# Reading a nanobody interface on a HEPN domain protein

The target is a HEPN domain-containing protein from Coriobacteriia, and the site is a mostly helical surface flanked by loops.

Target sequence: MAKEYRGLLYAASVDVDTIDALASLGIAKYAESIGYHAQQAAEKLVKAVFEENGEAFPFTHNIASLLNRAQELNLLDFSEECLEQAAYLSSLISLTRYADAPDFQEGEALDAIRAFAVIARMVDANGYESILPTWVEHESYNLG

Starting nanobody: EVQLVESGGGLVQAGGSLRLSCVASGITISGNILAWYRQPPGNERDWVATIVLKVTRYADSVKGRFTVSRDNAKNTLYLQMNSLEPEDTATYYCWDYDSGIWGQGTLVTVSS

Computed backbone of the complex, before any changes:
Amino acid sequence: MAKEYRGLLYAASVDVDTIDALASLGIAKYAESIGYHAQQAAEKLVKAVFEENGEAFPFTHNIASLLNRAQELNLLDFSEECLEQAAYLSSLISLTRYADAPDFQEGEALDAIRAFAVIARMVDANGYESILPTWVEHESYNLG
Amino acid sequence: EVQLVESGGGLVQAGGSLRLSCVASGITISGNILAWYRQPPGNERDWVATIVLKVTRYADSVKGRFTVSRDNAKNTLYLQMNSLEPEDTATYYCWDYDSGIWGQGTLVTVSS
């Protein structure tokens, strides 16, 4: 079953497919890369909401700021928990540019995957096309 | 124009404490991705801590000893450093990821 995505939504889908692929090879082994792609996927997914509405989005990787702007424009409603998950993902971006990334293990990668899923479900609940990784549907990942 | 100015560095004995400040101008820091980095003498710049809204993250080497916080009214980012060790000796920089601006740094020297 093929899905057709365009623009930033397509770019987000590539990050999601990448998370799926890396998770199948080993979440612990690829934990840092999974966190990176979860952050990228969430950022692009939220920016795609702006794109769909013909609105300019801020030049930022700060997903929490993107959500607040989207709410200001009446594009998205979300819970404080969703905002906290966005802040968590945003906090990861400073780590992927340096060789000595902190102890980023399977637990942190699962938290990143869960945070992306919260944002993706919020986007869907707001009536936009959204993307969930197929691994979210499998109990083997124990994502809740 | 965005400026970040660190202060609070100095010489301290091992086991001691310091609080670093980073005063921002030209931006409001309350929602930005803000971080502390440090550069030990002759070494690469290492990540120390990041704050985004209420979320904080720390390098493993400083967890439980350092606390990042901010005072939005003073537009200031803080790093409270407790139980300092000689290995914490470095120049400490604050960084605003969104603008890409670094402060000029403040030197912390921890004597054994």

Residues are numbered sequentially along each chain, not by an antibody scheme. The nanobody's CDR2 lies along the target's helical stretch from L83 to S94, while CDR1 and CDR3 reach the target loop from T60 to N62. Nothing here is measured: all structures and outcomes are computed predictions.

## G to Y at position 31

What happens when a CDR1 glycine gains an aromatic ring? G to Y at position 31 is predicted to strengthen binding. The backbone keeps its hydrogen bond to target N62, while the tyrosine hydrogen-bonds to target N68 and rests against N68 and L83. The wider contact plausibly explains the gain, and the mutation is carried forward.

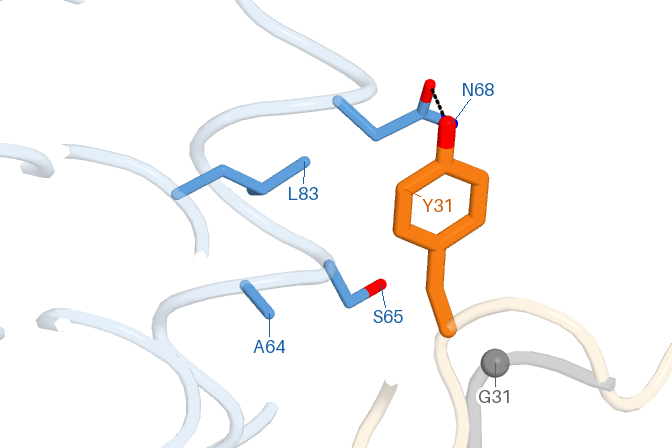
G to Y at position 31, with the old residue in gray, the new one in orange and target A64, S65, N68 and L83 in blue. These views use one predicted model apiece and draw its polar contacts as dashes; only those that persist from model to model count as bonds in the text.

## Y to G at position 97

And when CDR3 gives up a ring? Y to G at position 97 is expected to enhance affinity. The tyrosine leans on target I93, whereas glycine makes no lasting contact, but the binder's neighboring D98 gains a hydrogen bond to target S65. Glycine may let the loop settle more comfortably. The best design so far now carries both mutations.

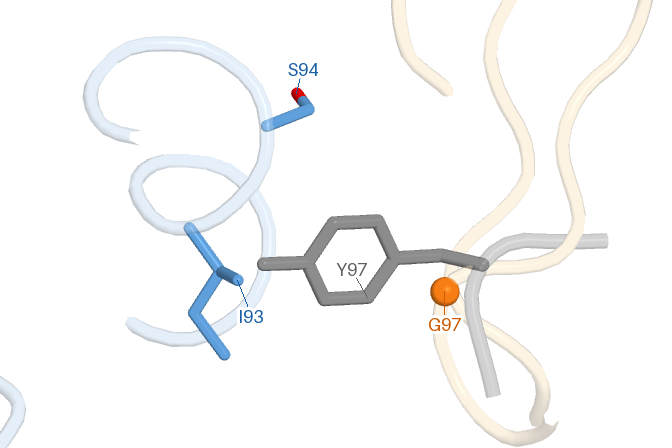
Y to G at position 97, beside target I93 and S94.

## L to S at position 53

How does a small polar residue compare with this CDR2 leucine? L to S at position 53 is predicted to weaken binding. Leucine covers target L83 and A87, while serine only grazes A87, and the backbone of binder Y31 loses a hydrogen bond to target S65. A new salt bridge between binder K54 and target E80 apparently cannot repay these losses, so leucine stays.

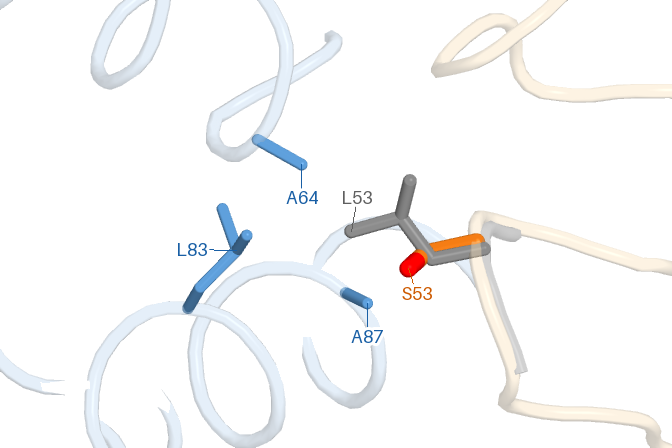
L to S at position 53, with target A64, L83 and A87.

## R to T at position 57

What follows from shortening an arginine? R to T at position 57 is computed to be unfavorable. Arginine stretches across target S91, L92 and L95, while threonine merely brushes S91 and L95. Binder W47 and D60 gain contacts and T50 loses one, but the shorter reach seems the likeliest cause. The mutation is dropped.

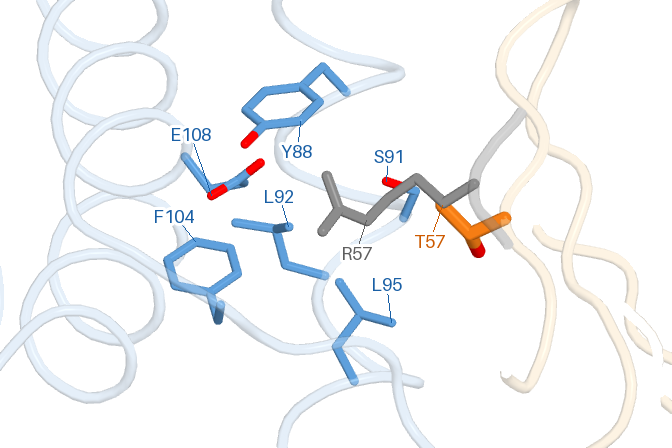
R to T at position 57, near target Y88, S91, L92 and L95.

## D to H at position 98

Can histidine stand in for the CDR3 aspartate? D to H at position 98 is predicted to impair binding severely. Aspartate hydrogen-bonds to target T60, N62 and S65, a polar cluster well suited to a compact carboxylate. The variant cannot be placed reliably on the target, so the histidine's contacts are unknown. Aspartate is retained.

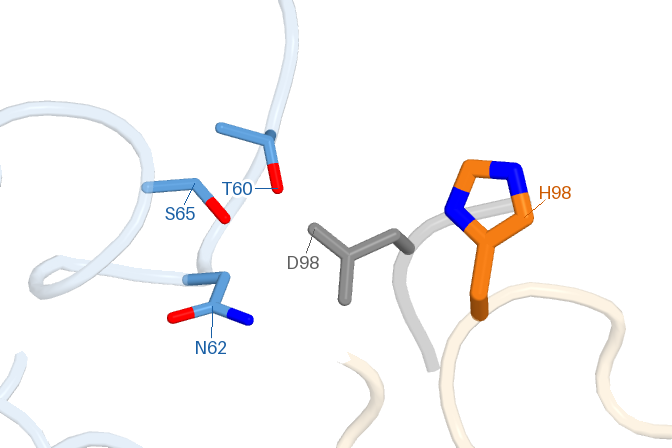
D to H at position 98, with target T60, N62 and S65.

## V to H at position 55

How does histidine fare in CDR2? V to H at position 55 leaves predicted binding about the same. Histidine preserves valine's contacts with target A87 and Y88 and also reaches E84, hydrogen-bonding to its side chain and backbone. These bonds may only offset the cost of taking polar groups out of water. The best design so far keeps valine.

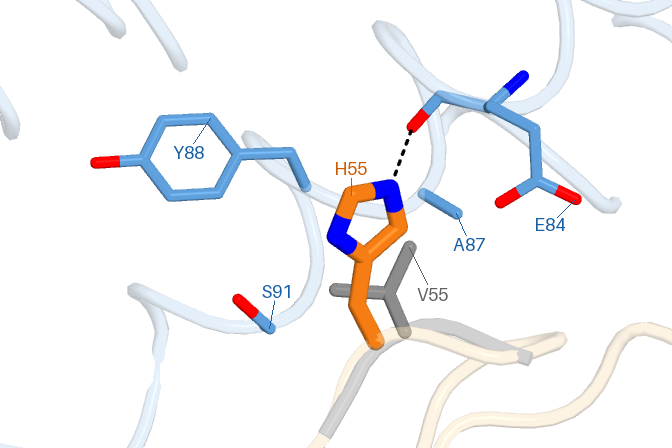
V to H at position 55, alongside target E84, A87, Y88 and S91.

## G to A at position 97

Does one methyl group matter in CDR3? G to A at position 97 is expected to reduce affinity. Neither residue holds a steady contact with the target. Binder T50 loses its contact with target S91, but that also happens in the neutral H55 variant, so the contacts do not explain the result. The loop may need the backbone freedom of glycine, which stays.

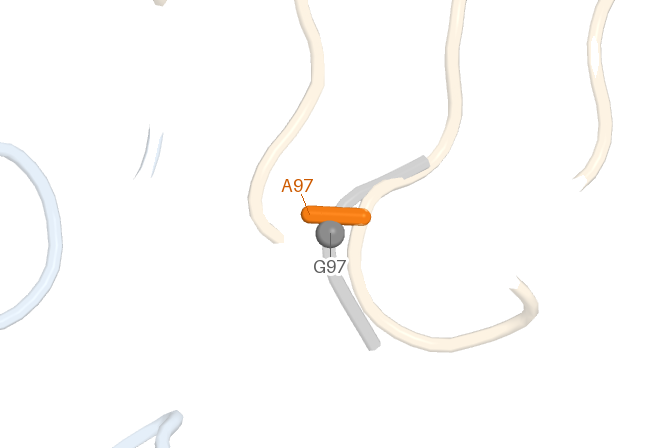
G to A at position 97, with no target residue near enough to be drawn.

## L to N at position 53

What about a polar side chain close to leucine in size? L to N at position 53 is predicted to diminish binding, and it is set aside. Asparagine only skims target L83 and A87, where leucine sits snugly. Together with the serine variant, this suggests that the patch needs a nonpolar partner and that size alone is insufficient.

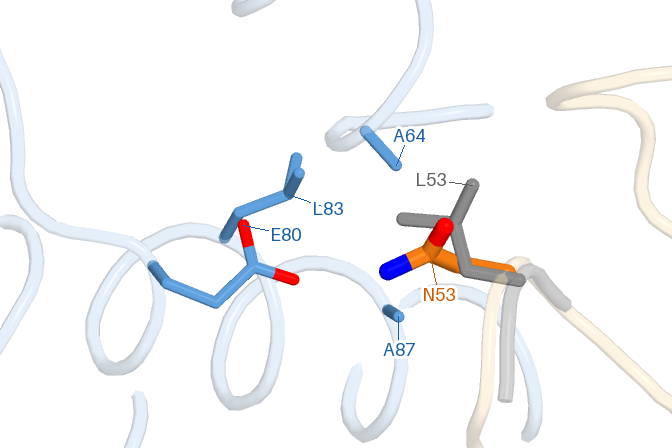
L to N at position 53, with target A64, E80, L83 and A87.

## V to S at position 55

What does a small hydroxyl side chain do in place of this valine? V to S at position 55 is computed to be roughly neutral. Serine trades valine's packing against target A87 and Y88 for a hydrogen bond to the Y88 backbone, while binder L53 and K54 pick up contact with target E84. Gains and losses appear to balance, and valine remains.

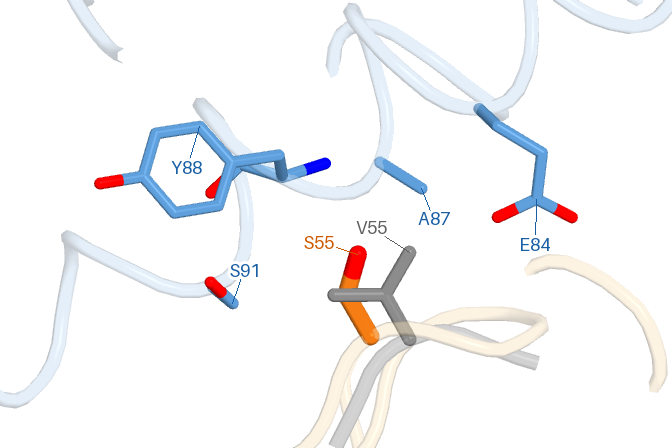
V to S at position 55, near target E84, A87, Y88 and S91.

## V to T at position 52

Does it matter if a methyl becomes a hydroxyl while the shape stays similar? V to T at position 52 is predicted to weaken binding sharply. Valine nestles against target A87, S90 and S91, and the variant yields no dependable bound arrangement. One possible reason is that the hydroxyl would be buried without a good partner. The mutation is discarded.

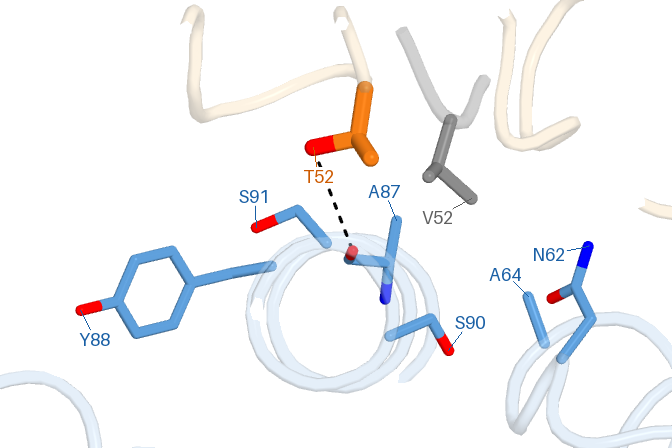
V to T at position 52, with target residues including A87, S90 and S91.

## R to E at position 57

What comes of reversing the arginine's charge? R to E at position 57 is predicted to impair binding. Glutamate still meets target L95 but gives up S91 and L92, and the shifts elsewhere match those of the T57 variant. Since uncharged threonine also falls short, lost packing is a simpler explanation than charge alone. Arginine stays.

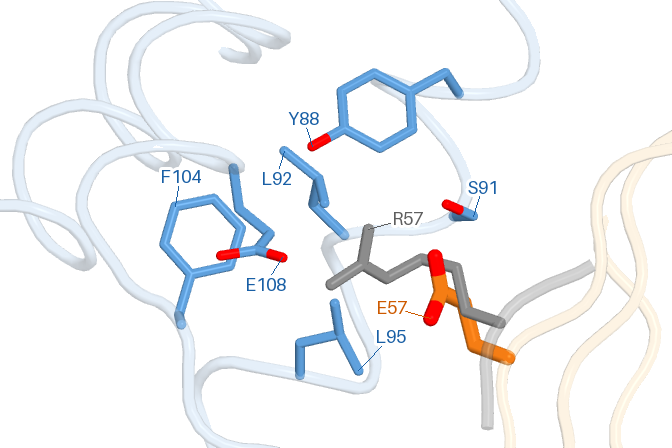
R to E at position 57, near target S91, L92, L95 and E108.

## V to Q at position 52

How does a longer, more flexible side chain fare here? V to Q at position 52 is computed to be highly unfavorable, so valine is kept. There is no trustworthy structure to compare with valine's fit against target A87, S90 and S91. Both replacements at this position are polar, which suggests a preference for a compact hydrophobic residue.

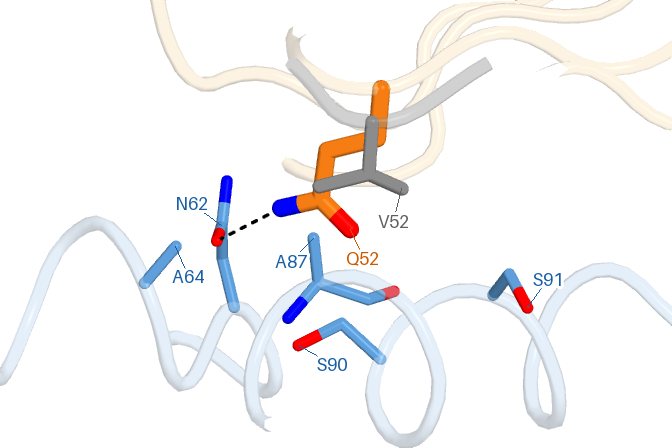
V to Q at position 52, with target N62, A64, A87, S90 and S91.

## Y to G at position 31

What if CDR1 gets its glycine back, now that CDR3 has changed? Y to G at position 31 is predicted to boost binding. The backbone bond to target N62 survives, while contacts with target S65, N68 and L83 disappear, as does binder D98's bond to S65. In exchange, binder K54 forms a salt bridge with target E80, and binder R57 reaches target Y88.

The two comparisons at position 31 differ only in the residue at 97, so the value of Y31 appears to depend on CDR3, perhaps through how the nanobody sits. This variant becomes the best design so far.

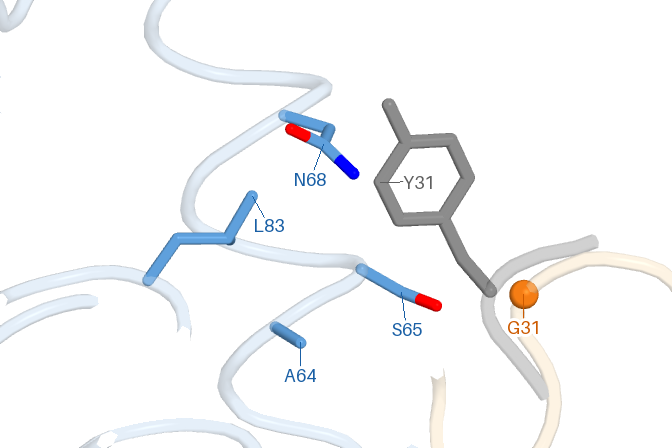
Y to G at position 31, beside target A64, S65, N68 and L83.

## V to I at position 55

What does one more carbon do? V to I at position 55 is expected to reduce affinity, and it is not adopted. Isoleucine meets target A87 and Y88 just as valine does, so the contacts offer no explanation. Because histidine is tolerated, the difficulty may lie in isoleucine's shape more than its size.

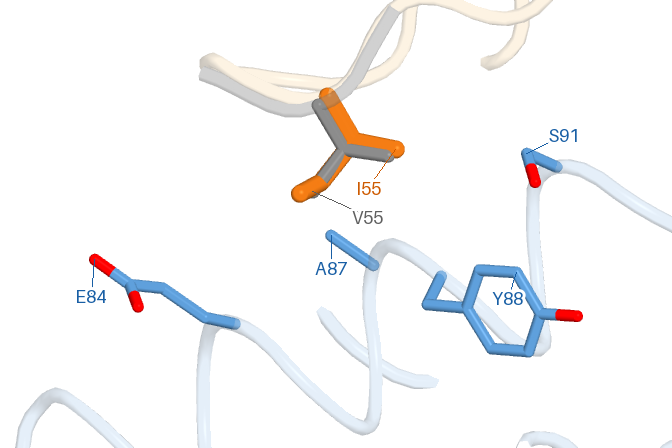
V to I at position 55, with target E84, A87, Y88 and S91.

## D to A at position 98

What happens when the carboxylate is simply removed? D to A at position 98 is predicted to diminish binding greatly. In the best design so far, aspartate hydrogen-bonds to target T60 and N62, which an alanine side chain cannot do, and the variant has no reliable placement. Both a larger and a smaller replacement fare badly, pointing to the carboxylate itself. Aspartate stays.

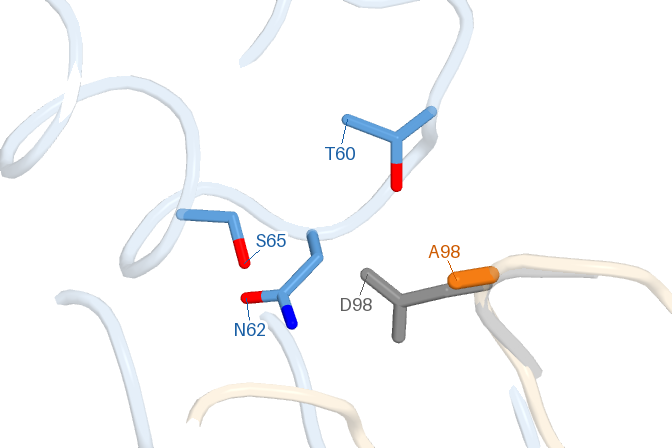
D to A at position 98, laid onto the earlier design's pose, with target T60, N62 and S65.

## What this target wants from a binder

The best design overall is: EVQLVESGGGLVQAGGSLRLSCVASGITISGNILAWYRQPPGNERDWVATIVLKVTRYADSVKGRFTVSRDNAKNTLYLQMNSLEPEDTATYYCWDGDSGIWGQGTLVTVSS

It differs from the start only by Y to G at position 97, yet it is predicted to bind far more strongly. Confidence in its modelled interface is moderate.

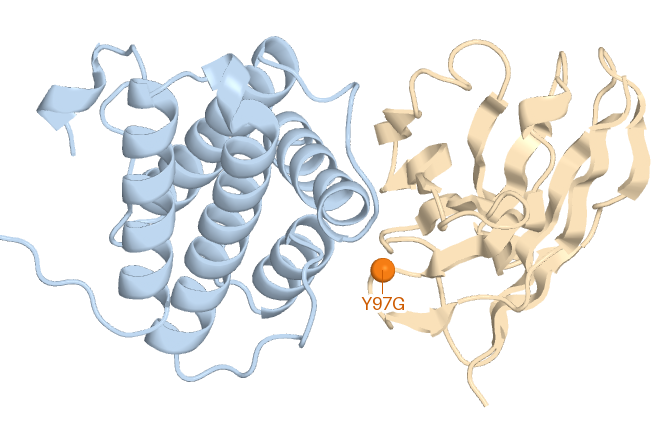
The whole final complex, with the target in pale blue, the binder in pale orange and the changed position 97 as orange spheres.

The predictions favor a binder with two main anchors: D98, offering a carboxylate to target T60 and N62, and V52, fitting a compact nonpolar side chain against target A87, S90 and S91. Hydrophobic L53 supports them at target L83, as does the long R57 across target Y88, S91, L92 and L95. Binder I33, Y37, W47, T50 and W95 also line the interface, though no variant tests them.

Glycine is favored at binder position 97 and, once it is there, at position 31 as well. Position 55 accepts valine, histidine or serine. The predictions argue against isoleucine at 55, polar residues at 52 or 53, shorter side chains at 57 and, especially, loss of the aspartate at 98.